User: The target is an ACT domain-containing protein from the Bacteroidota/Chlorobiota group, possibly a single domain of it, and the binder is a nanobody.

Target sequence: MEKIKELFIVVENKPGSLGELLGHLAKEKINIEAIGLFQDLAKLSVSDIERATKALSAHKYEVETREVLRLELDNKPGTFAVIATRLANAGLNIDYFYGTVGKGQKSAAVIIDVADIDGAMSVLQGIEE

Starting nanobody: EVQLVESGGGLVQPGGSLTLSCAASGFTFSDYAMAWYRQAPGKKRELVAYIDYRGQKVYMKSVKGRFTISRDNAKNSVYLQMNSLRAEDTAVYYCAAIKMLSDQAYWGQGTLVTVSS

This is the structural model for those sequences.
């Protein structure tokens, strides 16, 4: 598990807005590992955050970055329930999460926002095994 | 009882400035993300600025560099400093307290901002 930076962007809540944004990243051959859309807020985990930030800024998007926790997990029933339970037992609140299924494998990348990332990393020690 | 009370709206000339304030009570303020939304007549409500519980900020494209969101957890308050105002900024501005994962939001009654010469 690791601390990573995510992209955090206000996107117009209308048809095509997200597709246009993602198209700019595709033209630069920047892989999108995971994406979450929460109403007007897009959250992205990408392969090259500096290049992604530069590409989106060139197209006049206002892009911010935030530190979040990334996990690589087996994609099987109950995996996230274990994570949520361990964090809850330690009094650590999850503000949001998103993820994707690993390419051609039974694994998933999960992105989690918690206030105490270091505490969450300690509580979740060994969860990826 | 949860309350969000906005203030500071009014009539202002293009290029002028306003500061909106939102005083919160009835919940643990420091646990919530705070946001300003706006709604112009005949338009859908749109997110203007967002500040999370860690103090990180995000803005809609058209207001970045002109508007600044801030929060004061000791005063249970969130602010929107609005500079270089334009006619297109005319709207009712709403304060919101948000928890994304629970899809829970508390809303104020709104404060009107009119930008007109």
């Amino acid at each position: 598990m690791e601390k990573i930076k995510e992209l955090f962007i206000v996107v117009e809540n209308k048809p095509g807005s997200l597709g246009e944004l993602l198209g700019h990243l595709a033209k630069e051959k920047i892989n999108i590992e995971a994406i979450g859309l929460f109403q007007d807020l897009a959250k992205l985990s990408v392969s090259d955050i500096e290049r992604a930030t530069k590409a989106l800024s060139a197209h006049k998007y206002e892009v911010e970055t935030r530190e979040v926790l990334r996990l690589e997990l087996d994609n099987k029933p109950g995996t996230f329930a274990v994570i949520a339970t361990r964090l809850a037992n330690a009094g650590l609140n999850i503000d949001y999460f998103y993820g994707t299924v690993g390419k051609g494998q039974k694994s998933a990348a999960v992105i989690i926002d918690v206030a105490d990332i270091d505490g969450a990393m300690s509580v979740l020690q060994g969860i990826e095994e | 009882e949860v309350q969000l009370v906005e203030s500071g709206g009014g009539l202002v000339q293009p290029g002028g400035s306003l500061t909106l304030s939102c005083a919160a009570s009835g919940f643990t303020f420091s646990d919530y993300a705070m946001a300003w939304y706006r709604q112009a007549p005949g338009k859908k409500r749109e997110l203007v600025a967002y500040i999370d519980y860690r103090g990180q900020k995000v803005y809609m494209k058209s207001v970045k560099g002109r508007f600044t969101i801030s929060r004061d957890n000791a005063k249970n308050s969130v602010y929107l400093q609005m500079n270089s105002l334009r006619a297109e900024d005319t709207a009712v501005y709403y304060c919101a307290a948000i928890k994304m994962l629970s899809d829970q939001a508390y809303w104020g009654q709104g404060t009107l901002v009119t930008v007109s010469s």

What does the site look like?

Model: It consists mostly of strands and loops. The target offers hydrophobic side chains, including Phe8, Val10, Phe38, Leu41 and Tyr96, along with Arg66 and acidic residues such as Glu62, Asp95 and Asp113. The nanobody meets them with CDR2, CDR3 and part of its framework. Numbering is sequential along each chain and follows no antibody scheme. All structures and binding effects here are computed, and only experiments could confirm them.

User: Does the Arg54→Ile + Tyr59→Asn variant lose affinity for the target?

Model: Yes, it is predicted to lose affinity. In the starting design, CDR2's Arg54 forms a salt bridge with target Asp113 and a hydrogen bond to the Glu67 backbone, while binder Tyr59 only grazes target Val10 and Glu62. The variant has no reliable modelled pose, and the effects of the two mutations cannot be separated. The starting design remains the current lead.

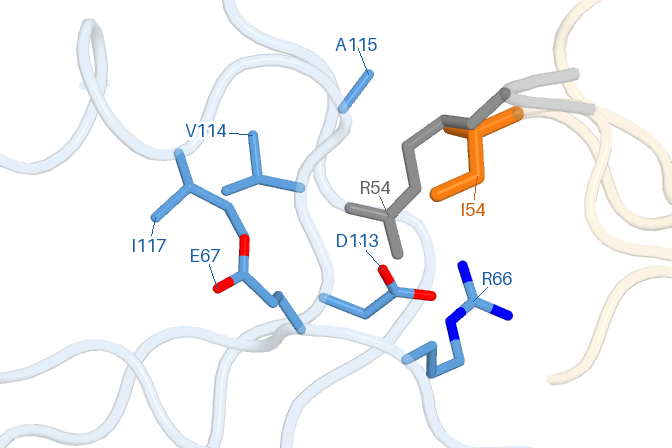
Arg54→Ile near target Arg66, Glu67 and Asp113, with the old side chain gray, the new one orange and target residues blue. These views use one predicted model apiece and draw its polar contacts as dashes; the description keeps to bonds found in a majority of the models.

User: Is Tyr53→Arg + Arg54→Asp a gain-of-affinity pair?

Model: No, it reduces predicted affinity. Binder Tyr53 rests against target Asp95 and Ala115 and hydrogen-bonds to Asp113. An aspartate at position 54 could repel that same Asp113, but the variant's placement is uncertain, and either mutation might be responsible.

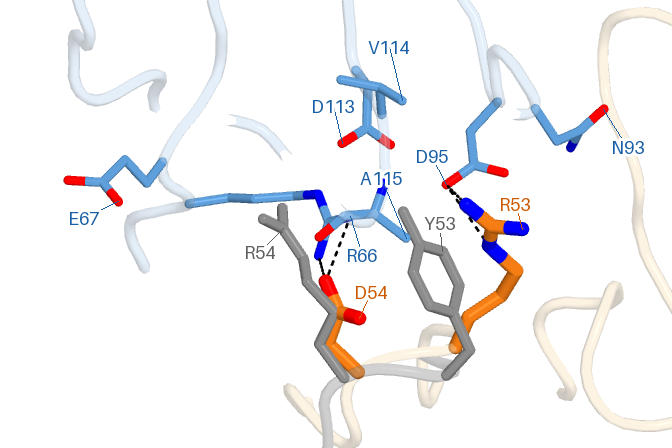
Tyr53→Arg + Arg54→Asp with target Arg66, Asp95 and Asp113.

User: Does the nanobody bind the target better with Val58→Arg?

Model: No, predicted binding is worse. CDR2's Val58 sits against target Phe8, Val10 and Glu64. A long, charged side chain may be hard to fit into this partly hydrophobic spot, though there is no dependable structure to show it.

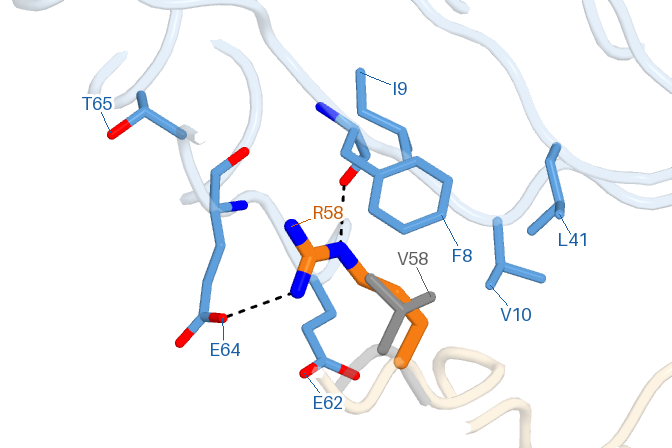
Val58→Arg with target Phe8, Val10 and Glu64.

User: Does binding get worse or better with Arg54→Tyr?

Model: Worse, according to the prediction. Tyrosine can donate a hydrogen bond, but it lacks the charge that pairs arginine with target Asp113. Where the ring would settle is unresolved.

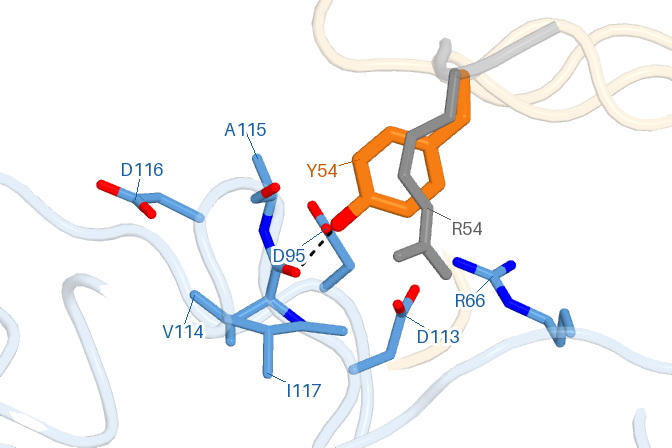
Arg54→Tyr beside target Arg66, Asp113 and Ala115.

User: Is Tyr53→Phe + Arg54→Tyr expected to be affinity-enhancing or affinity-reducing?

Model: It is expected to be reducing. Along with the charge at binder position 54, this variant removes the hydroxyl of Tyr53, the residue's likely means of hydrogen-bonding to target Asp113. The complex is too uncertain to show what either ring does instead.

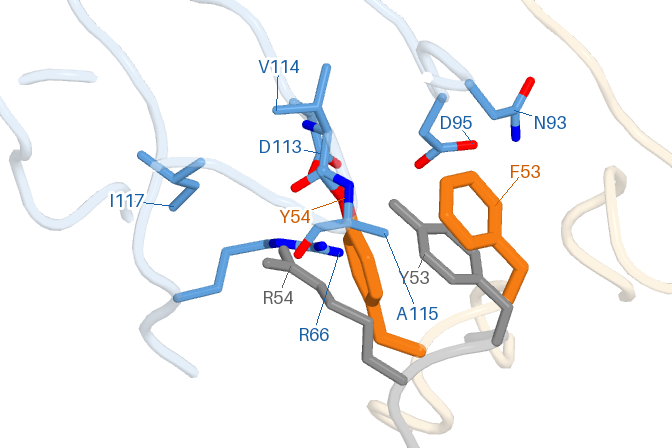
Tyr53→Phe + Arg54→Tyr with target Asp95, Asp113 and Ala115.

User: Verdict on Arg54→His?

Model: Detrimental, as computed. Histidine is shorter than arginine and mostly uncharged at neutral pH, so it probably cannot reproduce the links to target Asp113 and Glu67. That is an inference from chemistry, since the variant cannot be placed reliably.

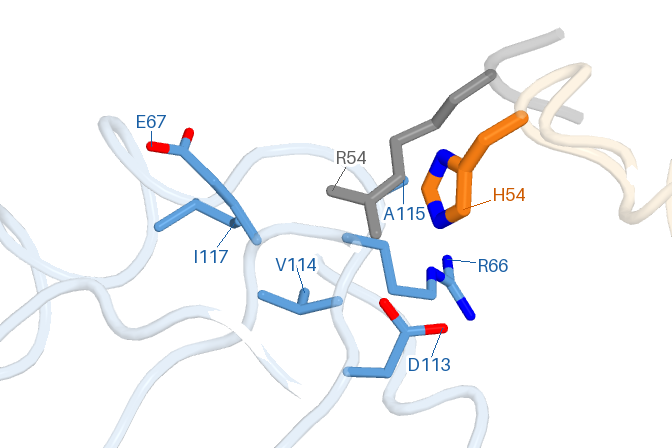
Arg54→His near target Arg66, Glu67 and Asp113.

User: Does the Met100→His variant lose affinity?

Model: Yes, a loss is predicted. Met100, in CDR3, lies against target Phe38, Lys43 and Tyr96. Flexible, nonpolar methionine plausibly suits those aromatic surfaces better than a polar ring does, although no trustworthy pose emerges for the variant.

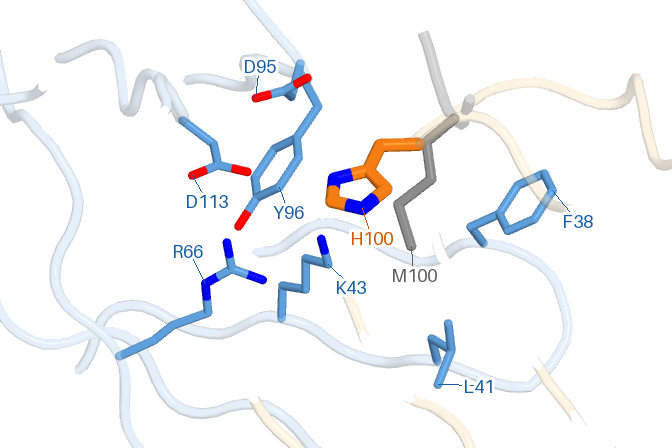
Met100→His with target Phe38, Lys43 and Tyr96.

User: Is Gln56→Phe a gain-of-affinity mutation?

Model: Yes, predicted affinity improves, and this variant becomes the current lead. Both side chains at this CDR2 position lean on target Arg66, but a flat aromatic ring may give the arginine a broader surface and perhaps a cation–π interaction. The gain comes even though binder Met100 loses contact with target Lys43.

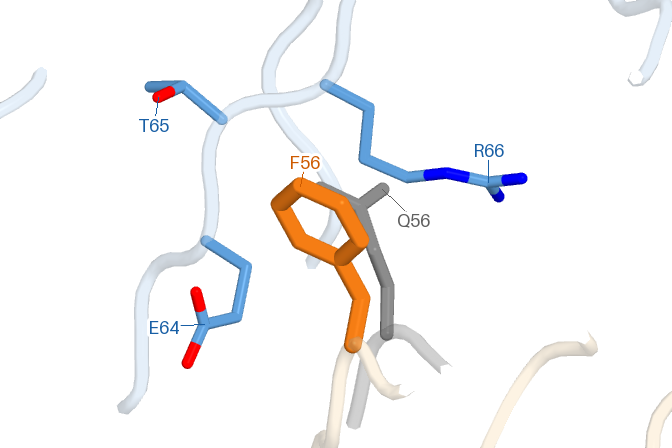
Gln56→Phe beside target Glu64, Thr65 and Arg66.

User: Does the current lead bind better with Arg54→Trp?

Model: No, it is predicted to bind far worse. Tryptophan cannot form the salt bridge to target Asp113, and its bulk may be difficult to accommodate. With no credible pose for the variant, the size of the drop is unexplained.

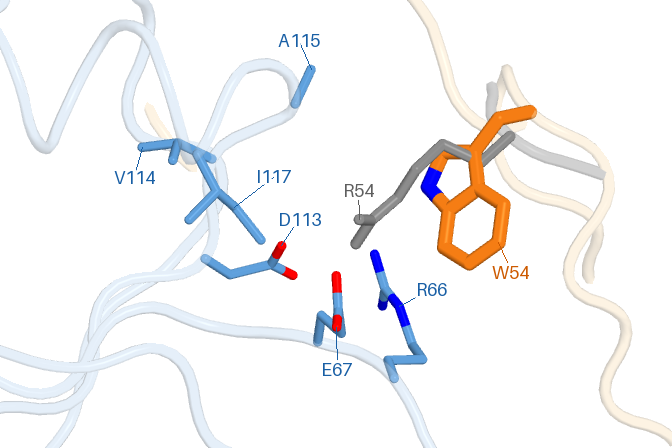
Arg54→Trp laid onto the earlier design's pose, with target Arg66, Glu67 and Asp113.

User: Does binding get worse or better with Tyr53→Arg alone?

Model: Far better, by prediction. In the current lead, binder Tyr53 hydrogen-bonds to target Asp95 and rests against it and Ala115. Arginine replaces those contacts with a salt bridge to Asp95, which suggests that this acidic patch rewards a positive partner. It also points to Asp54 as the likelier liability in the earlier pair, although that variant lacks Phe56. The current lead now carries Arg53 and Phe56.

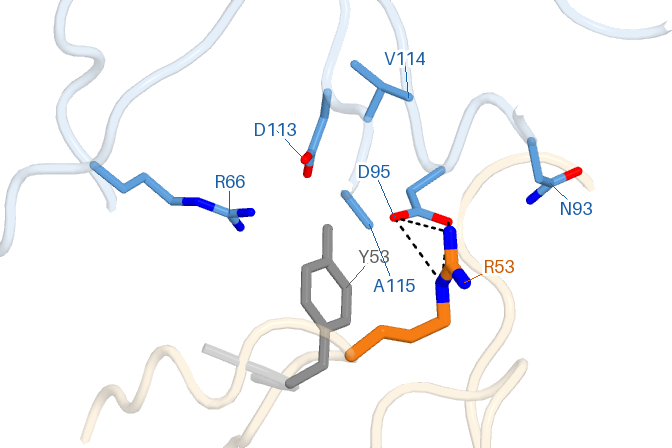
Tyr53→Arg with target Asp95, Asp113 and Ala115.

User: Is Tyr50→Leu expected to enhance or reduce affinity?

Model: It is expected to reduce it sharply. CDR2's Tyr50 lies against target Phe8 and Leu41, whereas leucine only brushes Leu41. CDR3 suffers too: Ile98 loses target Phe38, and Met100 loses Phe38 and Tyr96. The tyrosine seems to support packing beyond its own contacts, and hydrophobicity alone does not appear to replace it.

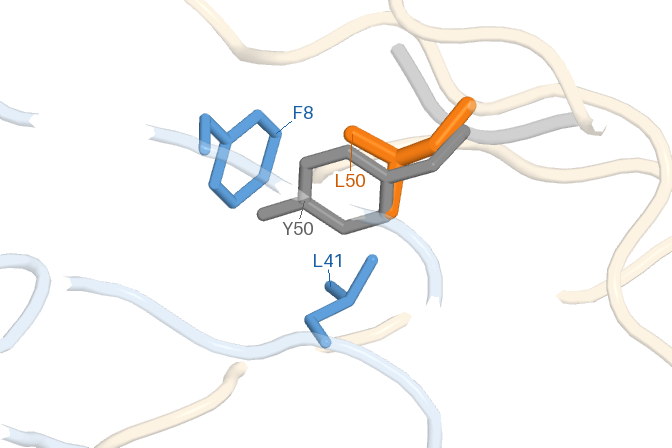
Tyr50→Leu beside target Phe8 and Leu41.

User: Verdict on Val58→Ala + Ala105→Val?

Model: Beneficial in the prediction, so both mutations join the current lead. Binder Ala58 keeps valine's contact with target Phe8 but gives up Val10 and Glu64. In CDR3, Val105 reaches target Phe38, where alanine has no lasting contact. Elsewhere, framework Arg45 gains a backbone hydrogen bond with target Asn13, while binder Met100 and Leu101 lose touch with target Leu41 and Tyr96, respectively. Added hydrophobic cover on Phe38 is a plausible reason for the gain, but neither mutation can be credited alone.

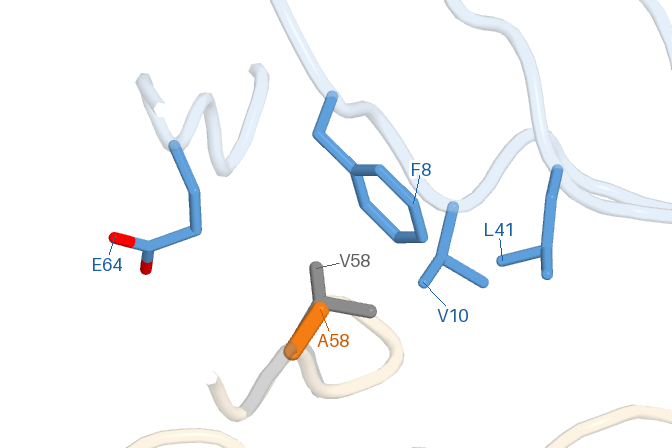
Val58→Ala with target Phe8, Val10, Leu41 and Glu64.

User: Does the Arg54→Asp + Met100→Phe variant lose affinity?

Model: Yes, the predicted loss is large. In the current lead, Arg54 pairs with target Asp113, hydrogen-bonds to the backbones of Glu67 and Val114, and rests on Ala115. Aspartate keeps only a faint touch on Ala115 and brings negative charge to an acidic area. Binder Phe100 retains methionine's contacts with target Phe38 and Tyr96 and adds Leu41, while framework Tyr37 shifts its hydrogen bond with target Gln39 to that residue's backbone. The contacts cast more suspicion on Asp54 without clearing Phe100.

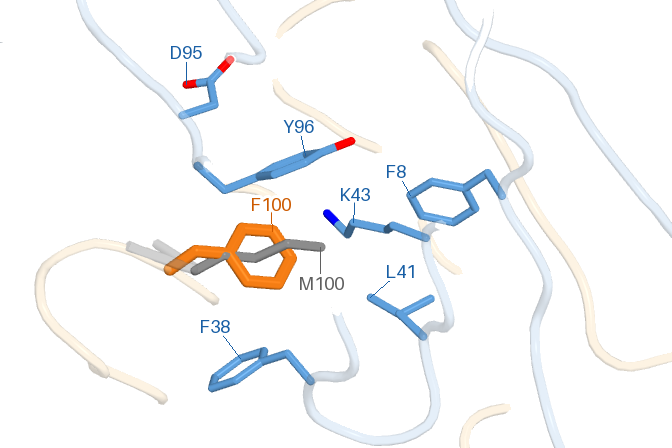
Met100→Phe with target Phe38, Leu41 and Tyr96.

User: Is Tyr59→Arg + Leu101→Phe a gain-of-affinity pair?

Model: No, it greatly reduces predicted affinity. Binder Arg59 gains a salt bridge with target Glu62, where tyrosine merely skims Val10. Phe101 still contacts target Ile94 and Phe97, but lacks Leu101's backbone-to-backbone hydrogen bond with Asp95. In addition, binder Asp52 comes close to the like-charged target Asp113, Arg54 loses its bond to target Val114, and framework Lys61 changes partners. The larger ring may displace the CDR3 backbone, though either mutation could drive these shifts.

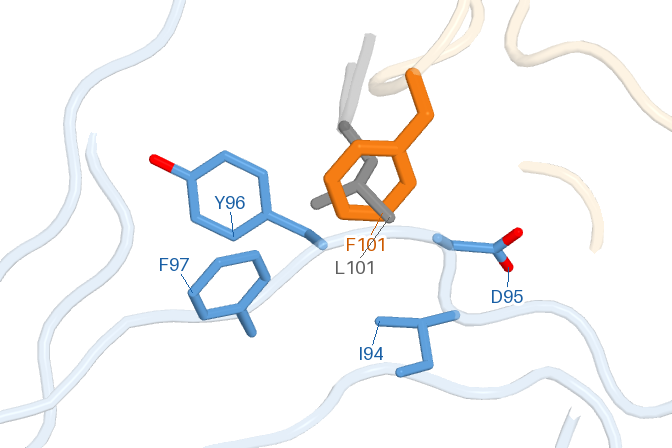
Leu101→Phe beside target Ile94, Asp95, Tyr96 and Phe97.

User: Does the nanobody bind better with Arg54→Gly + Asp103→Gly?

Model: No, predicted binding is about the same, and the current lead stays. Gly54 keeps none of arginine's contacts, and binder position 103 hardly reaches target Phe38 with either residue. The contacts do not explain this tolerance. Losing Asp103 might offset a cost, or glycine might help the loop turn while removing the repulsion between binder Arg54 and target Arg66. In this combination, at least, the salt bridge to target Asp113 appears dispensable.

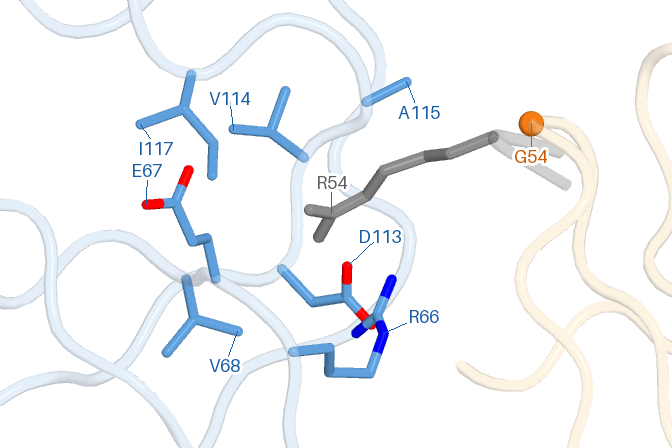
Arg54→Gly with target Arg66, Glu67, Asp113 and Val114.

User: Does binding get worse or better with Arg54→Trp, now that the current lead has Arg53, Ala58 and Val105?

Model: Far worse again, as modelled. Tryptophan rests on target Ala115 but makes none of arginine's polar links to Asp113, Glu67 and Val114. Given the glycine variant, those losses may not be the whole cause. A bulky ring could also screen polar groups from water without bonding to them.

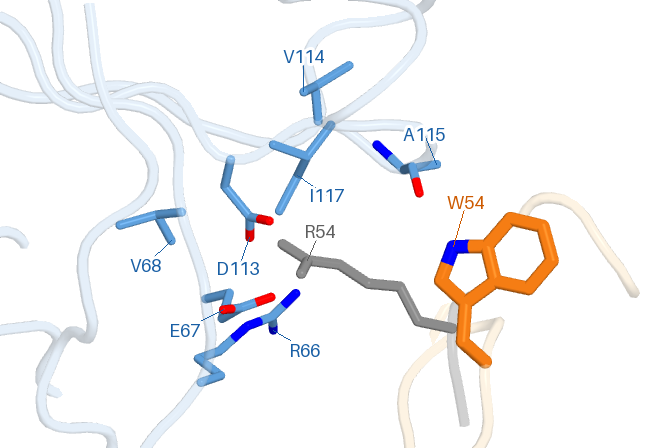
Arg54→Trp near target Glu67, Asp113, Val114 and Ala115.

User: Is Arg53→Gly + Leu101→Lys expected to enhance or reduce affinity?

Model: It is expected to reduce it. Gly53 gives up the salt bridge with target Asp95. Lys101 hydrogen-bonds to target Asn93, but forfeits leucine's packing against Ile94 and Phe97 and its backbone bond with Asp95. Binder Arg54 also loses its bond to the target Glu67 backbone. Both mutations remove links to Asp95, so both may contribute.

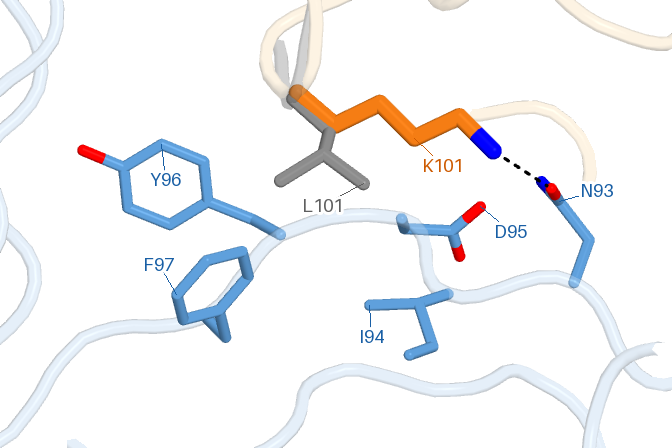
Leu101→Lys with target Asn93, Ile94, Asp95 and Phe97.

User: Which design ranks highest overall?

Model: The one carrying Tyr53→Arg + Gln56→Phe + Val58→Ala + Ala105→Val. It is predicted to bind far better than the starting design, and its interface is modelled with confidence.

Its sequence: EVQLVESGGGLVQPGGSLTLSCAASGFTFSDYAMAWYRQAPGKKRELVAYIDRRGFKAYMKSVKGRFTISRDNAKNSVYLQMNSLRAEDTAVYYCAAIKMLSDQVYWGQGTLVTVSS

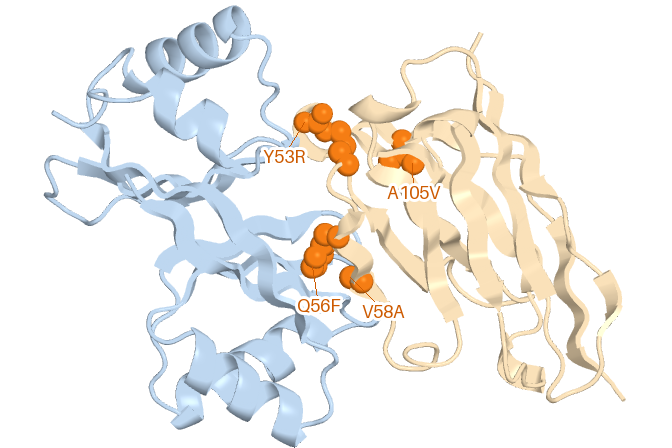
The whole final complex, with the target pale blue, the binder pale orange and the side chains that differ from the start as orange spheres.

User: What does this target want from a binder?

Model: The predictions favor positive charge facing the target's acidic patch, with Arg53 pairing with Asp95 and Arg54 with Asp113. At target Arg66, they favor an aromatic Phe56, alongside the salt bridge from binder Asp52.

On the hydrophobic surface, they favor Tyr50 against target Phe8 and Leu41, Met100 against Phe38 and Tyr96, and Leu101 against Ile94 and Phe97 with its backbone bond to Asp95 intact. A small Ala58 by target Phe8 and a nonpolar Val105 on Phe38 are favored as a pair.

In the binder, they argue against leucine at 50, arginine at 58, histidine at 100, and tyrosine, histidine or tryptophan at 54. Isoleucine or aspartate at 54 and phenylalanine or lysine at 101 also fare poorly, though each is seen only alongside another mutation. Of the replacements tried for Arg54, only glycine, paired with Asp103→Gly, preserves predicted affinity.